Editing a nanobody against a diphthamide synthase domain-containing protein

The starting design is a nanobody that lays its CDR2 and CDR3 loops across helices and loops of its target, a diphthamide synthase domain-containing protein. All structures and effects described here are predicted, not measured, and real binding may differ.

The target sequence is: MKVAVLASGGKDSTYASWWALMQGWSLEVMITVKITGDDSMMFQLQNTEIAEFQAKSIGVEWLKVNSSGIENDEIDELEDAIREFGGALDAIVVGALRSDYQKTRIERMCERLNLISFCPLWHHSPTEHMNSLIEHGFDVRIVSVSSEGLDQRWLGEKITKESLEELTILSNKFRFNLDGEGGEFETITLDAPHFKKTIICEGEKTWNGVRGVWDITKIQLSP

The starting nanobody is: QVQLVESGGGLVQAGGSLRLSCAASGRTDIIAAMGWFRQAPGKEREIVGAINWETGSTYYADSVRGRVTISRDYAQNTVYLQMNSLKPEDTAVYYCAAAEVQRSRRGGISYTYDYWGQGTQVTVSS

Numbering runs sequentially along each chain, with no antibody scheme. CDR2 sits near the target's Trp18, Met22 and Pro193, while CDR3 follows the target from Met22 to Glu28 and reaches its Glu61. Each variant is compared with the baseline, the best design so far.

CDR2's Tyr59 rests against the target's Trp18, Trp19 and Met22 and hydrogen bonds to its Gln23. Does Tyr59→Thr strengthen binding? Yes, predicted binding improves, and the edit enters the baseline. Threonine keeps only the Trp18 and Met22 contacts, but the binder's Asn52 now reaches Met22, and its Ser57 reaches the target's Trp18 and His136. Removing the ring may let CDR2 settle closer.

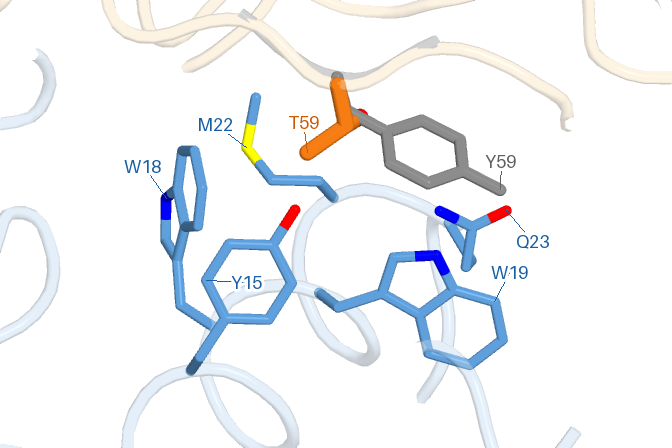
Tyr59→Thr is overlaid on the new pose, with the old side chain gray, the new one orange, and target residues including Trp18, Trp19, Met22 and Gln23 blue. These views use one predicted model apiece and draw its polar contacts as dashes; the description keeps to bonds found in a majority of the models.

The binder's Ser57 now touches the target's Trp18, His136 and Pro193. Does the Ser57→Thr variant gain or lose affinity? It loses a great deal of predicted affinity. The model cannot place it reliably, so crowding by the added methyl group is only a possible explanation.

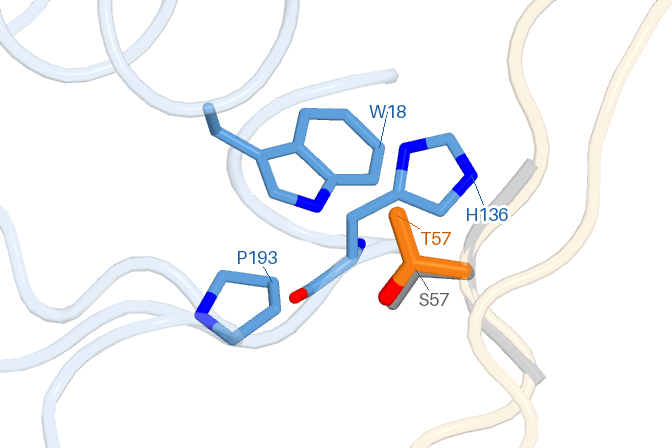
Ser57→Thr is laid onto the earlier pose beside target Trp18, His136 and Pro193.

Asn52 in CDR2 leans on the target's Met22. Might the Asn52→Ser variant bind more poorly? No, it is expected to bind far better, and it becomes the baseline. Serine still touches Met22, while the binder's Arg106 loses contact with the target's Gly87. These contacts do not explain the gain, though a smaller side chain may fit more easily.

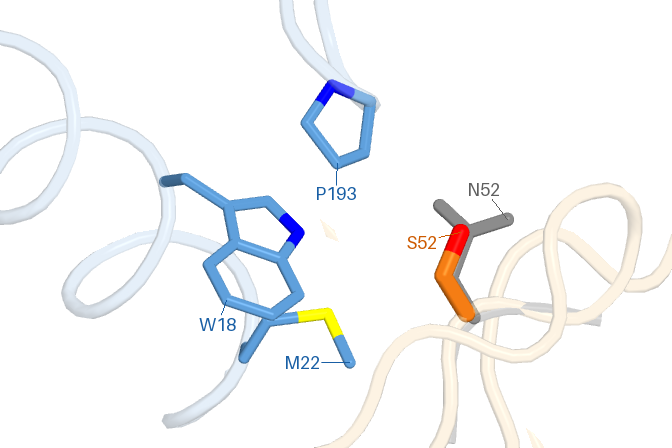
Asn52→Ser appears with target Trp18, Met22 and Pro193.

Gly108 in CDR3 only grazes the target's Leu27, Glu28 and Val60. Does Gly108→Tyr tighten binding? No, predicted binding becomes much weaker, and no dependable arrangement emerges. The ring may lack room, or the loop may need a backbone shape that glycine adopts most readily.

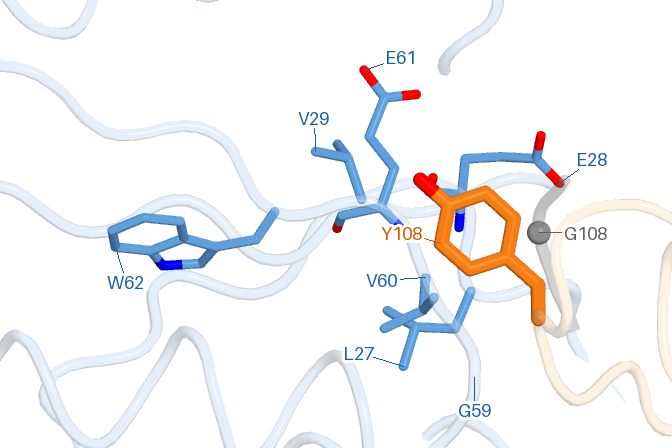
Gly108→Tyr is laid onto the earlier pose near target Leu27, Glu28, Val60 and Glu61.

Asp114 in CDR3 has no lasting contact with the target. Does Asp114→Lys raise or lower affinity? It raises predicted affinity and joins Thr59 and Ser52 in the baseline. Lysine makes no lasting contact either, so any benefit of reversing the charge is presumably indirect, perhaps through loop shape or longer-range electrostatics.

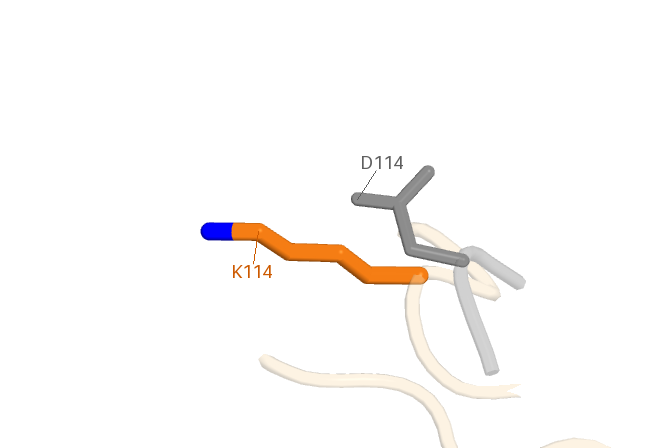
Asp114→Lys is shown with no target residue close enough to draw.

Arg103 in CDR3 hydrogen bonds to the backbone of the target's Gly59. Might Arg103→Pro be expected to weaken binding? Yes, far poorer binding is expected, with no settled position on the target. Proline has no hydrogen to donate to such a bond and also restricts the backbone, and either could be responsible.

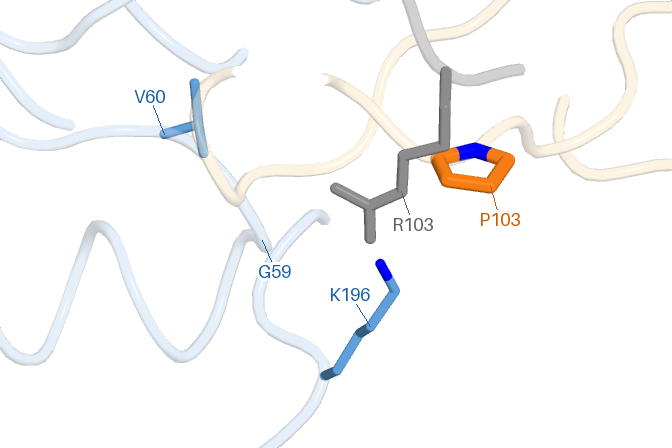
Arg103→Pro is laid onto the earlier pose beside target Gly59, Val60 and Lys196.

The binder's Gly107 just brushes the target's Gly59. Does Gly107→Val strengthen the interaction? No, computed binding falls sharply, and the complex becomes uncertain. Valine's branched side chain limits backbone freedom, which may distort this part of CDR3.

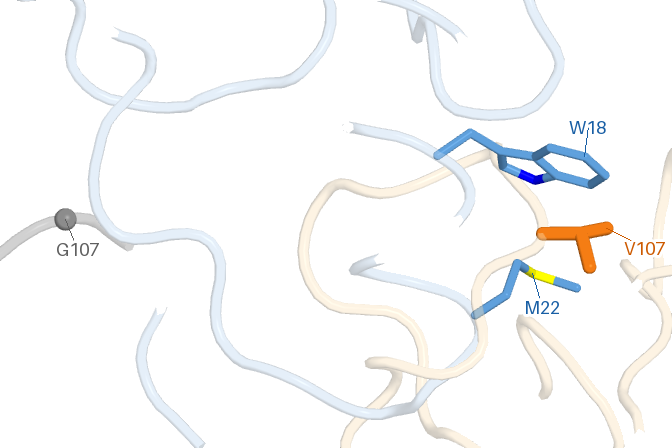
Gly107→Val is laid onto the earlier pose, with target Trp18 and Met22 drawn.

In the baseline carrying Lys114, the binder's Gly108 lightly touches the target's Ser26, Leu27 and Glu28. Does Gly108→Tyr gain or lose affinity in this setting? Again the predicted loss is large, and the nanobody cannot be placed with confidence. A glycine with little direct contact can apparently still matter, probably by shaping its loop.

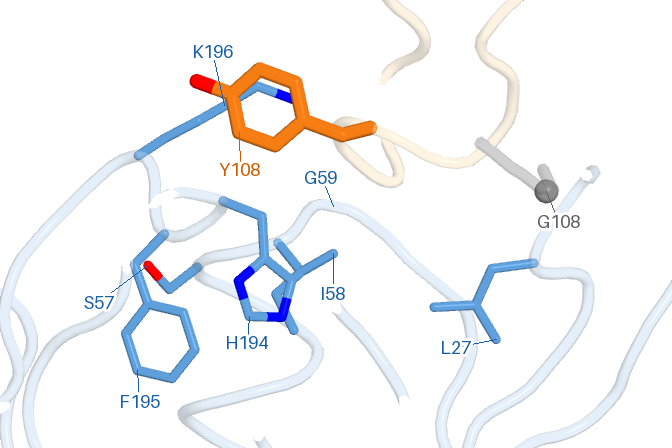
Gly108→Tyr is laid onto the earlier pose near target Leu27, Ile58, Gly59 and His194.

The binder's Ser52 now makes only faint contact with the target's Met22 and Pro193. Might the Ser52→Ile variant bind less well? Yes, it is predicted to bind far less well, and its placement is unclear. A hydrophobic side chain would seem to suit those neighbours, but isoleucine may be too bulky for the space.

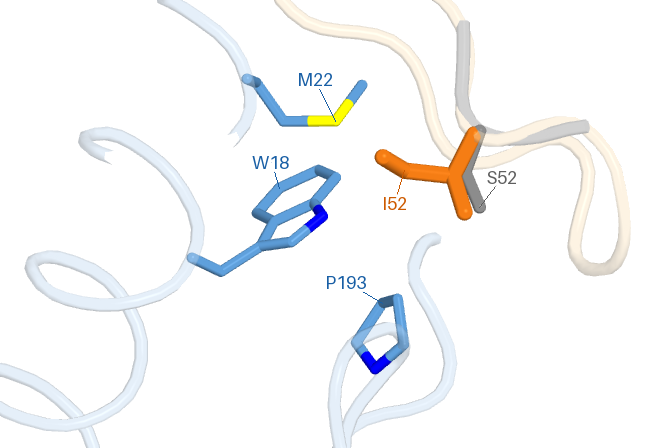
Ser52→Ile is laid onto the earlier pose beside target Trp18, Met22 and Pro193.

Ser110 in CDR3 lies against the target's Ser26. Does Ser110→Asp improve binding? No, modelled binding is much weaker, with no trustworthy structure to inspect. A negative charge may be unwelcome near the target's Glu28, or may disturb the adjacent backbone hydrogen bond between the binder's Ile109 and the target's Leu27.

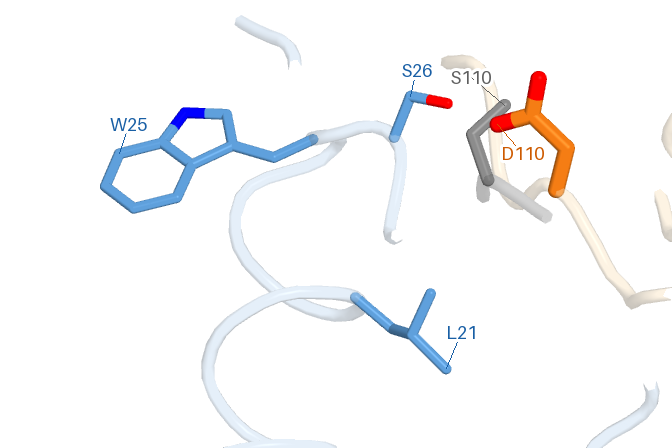
Ser110→Asp is laid onto the earlier pose beside target Leu21, Trp25 and Ser26.

Back in CDR2, Ser52 still skims the target's Met22 and Pro193. Does the Ser52→Val variant gain or lose affinity? It loses heavily in the prediction. Valine does contact the target's Trp18 and Met22, but the binder's Ala33 loses Met22 and its Thr55 loses Pro193. Serine outperforms asparagine, isoleucine and valine here, which suggests that extra bulk displaces neighbouring parts of the interface.

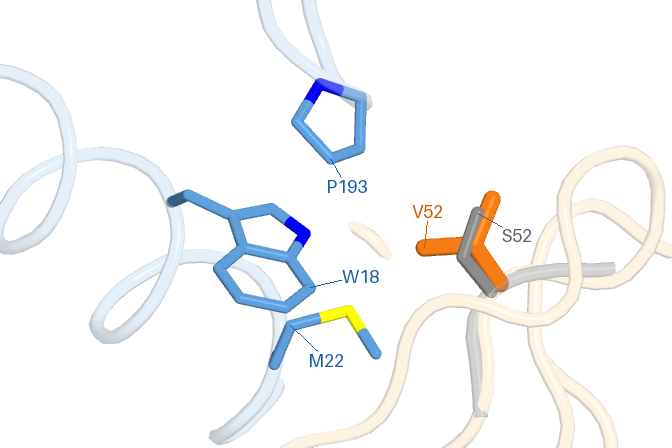
Ser52→Val appears with target Trp18, Met22 and Pro193.

The binder's Ser57 touches the target's Trp18, His136 and Pro193, and in this baseline also hydrogen bonds to the His136 backbone. Might Ser57→Thr give poorer binding with Ser52 and Lys114 present? Yes, much poorer binding is expected. Threonine keeps those neighbours but loses the hydrogen bond. Although it too has a hydroxyl, its methyl group may turn that hydroxyl away from the target's backbone.

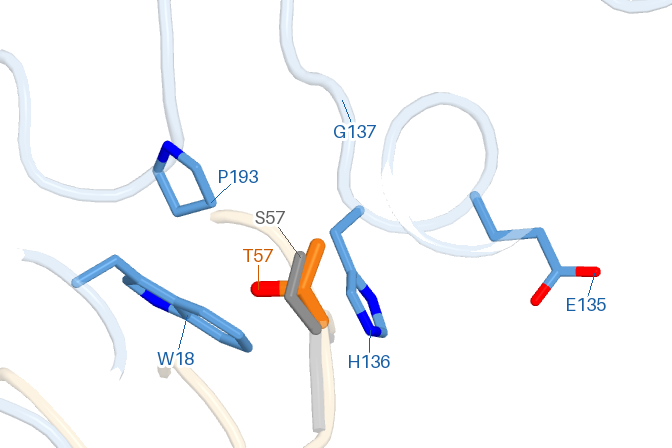
Ser57→Thr appears with target Trp18, Glu135, His136, Gly137 and Pro193.

Does Ser57→Trp, which puts a large ring system at that same site beside the target's Trp18, His136 and Pro193, strengthen binding? No, predicted binding drops steeply, and the model finds no convincing fit. Together with the threonine results, this points to a tight site suited to a small, unbranched hydrogen-bonding residue.

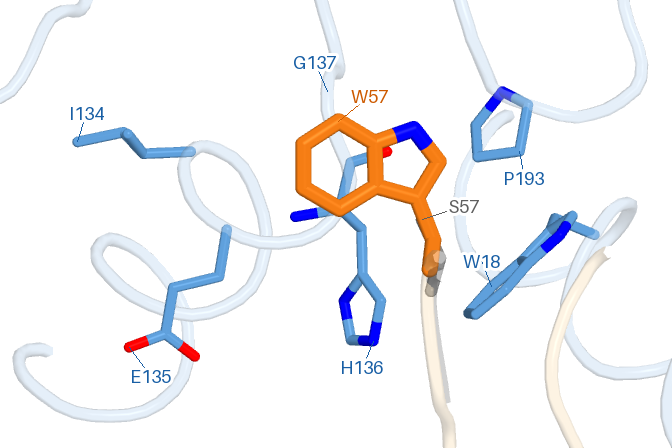
Ser57→Trp appears among target residues including Trp18, His136 and Pro193.

Tyr113 in CDR3 lies along the target's Gln23 and Gly24 and hydrogen bonds to the backbone of its Met22. Does Tyr113→Glu increase or reduce affinity? It greatly reduces predicted affinity and leaves the binding geometry unresolved. Glutamate offers neither a flat ring nor a hydroxyl donor, and its charge probably suits this stretch poorly.

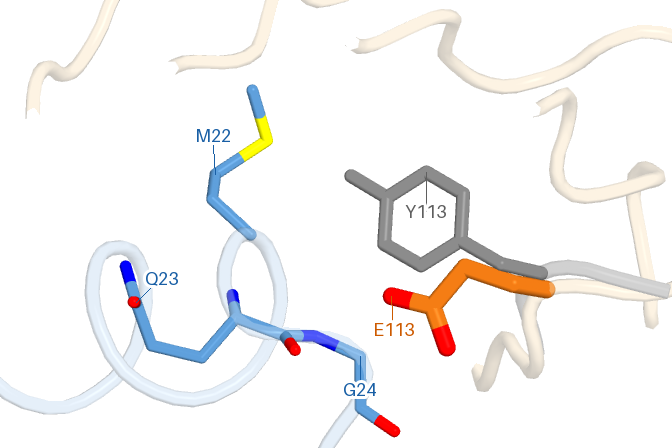
Tyr113→Glu is laid onto the earlier pose beside target Met22, Gln23 and Gly24.

The binder's Thr59 sits against the target's Trp18 and Met22. Might the Thr59→Leu variant bind more weakly? No, binding is expected to be similar, and the baseline keeps threonine. Leucine also reaches the target's Trp19, and the binder's Ser52 gains a hydrogen bond to Trp18, without any net benefit. The position seems to accept either side chain more readily than tyrosine's larger ring.

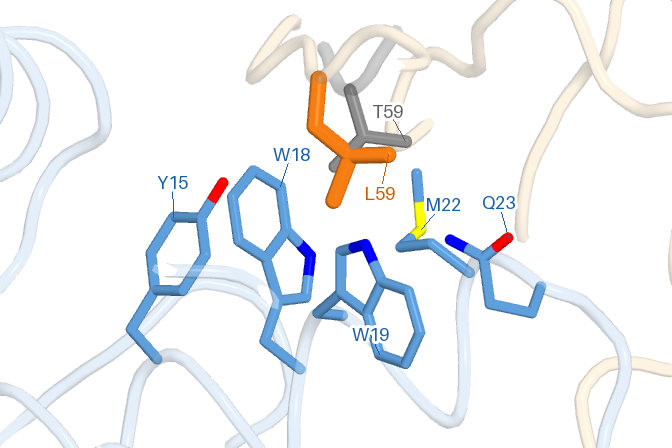
Thr59→Leu appears with target Tyr15, Trp18, Trp19, Met22 and Gln23.

Tyr111 in CDR3 covers the target's Leu21 and Met22. Does Tyr111→Leu make binding stronger? No, predicted binding weakens. Leucine holds on to Leu21 but not Met22, and the binder's Ala33 loses Met22 as well, although its Arg106 regains the target's Gly87. The broad aromatic ring probably spans this hydrophobic patch better.

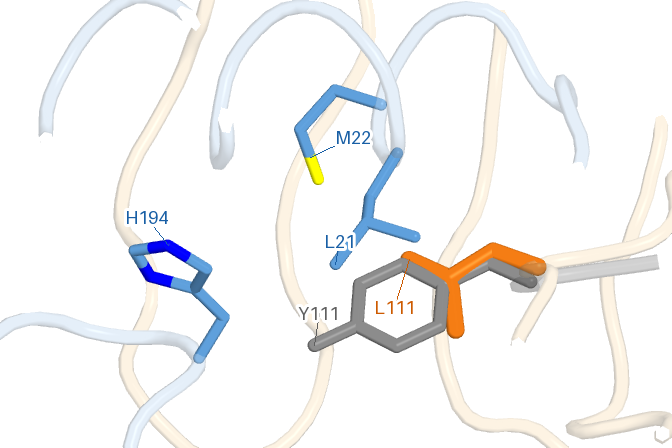
Tyr111→Leu appears with target Leu21, Met22 and His194.

The best design overall combines Tyr59→Thr, Asn52→Ser and Asp114→Lys. It has a confidently modelled interface and is predicted to bind far better than the starting nanobody.

Its sequence is: QVQLVESGGGLVQAGGSLRLSCAASGRTDIIAAMGWFRQAPGKEREIVGAISWETGSTTYADSVRGRVTISRDYAQNTVYLQMNSLKPEDTAVYYCAAAEVQRSRRGGISYTYKYWGQGTQVTVSS

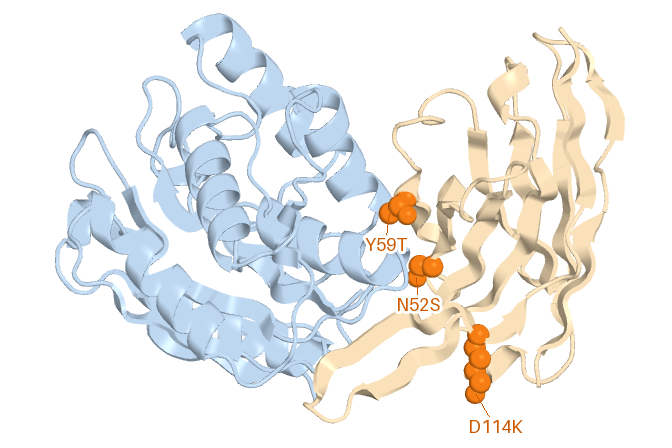
The whole final complex shows the target in pale blue and the binder in pale orange, with Ser52, Thr59 and Lys114 as orange spheres.

The predictions favor a binder that fits closely around the target's Trp18 and Met22 with compact CDR2 side chains. That means serine at 52, serine at 57 to hydrogen bond with the target's His136 backbone, and threonine or leucine at 59. In CDR3 they favor tyrosines at 111 and 113, covering the target from Leu21 to Gly24, arginine at 103 reaching the target's Gly59, and lysine over aspartate at 114.

The modelled interface also includes the backbone bond from the binder's Ile109 to the target's Leu27, and salt bridges from the binder's Arg106 and Arg65 to the target's Glu61 and Glu128 respectively, though no variant edits those positions. The predictions argue against added bulk at binder positions 52 and 57, larger residues in place of the glycines at 107 and 108, proline at 103, and acidic side chains at 110 and 113.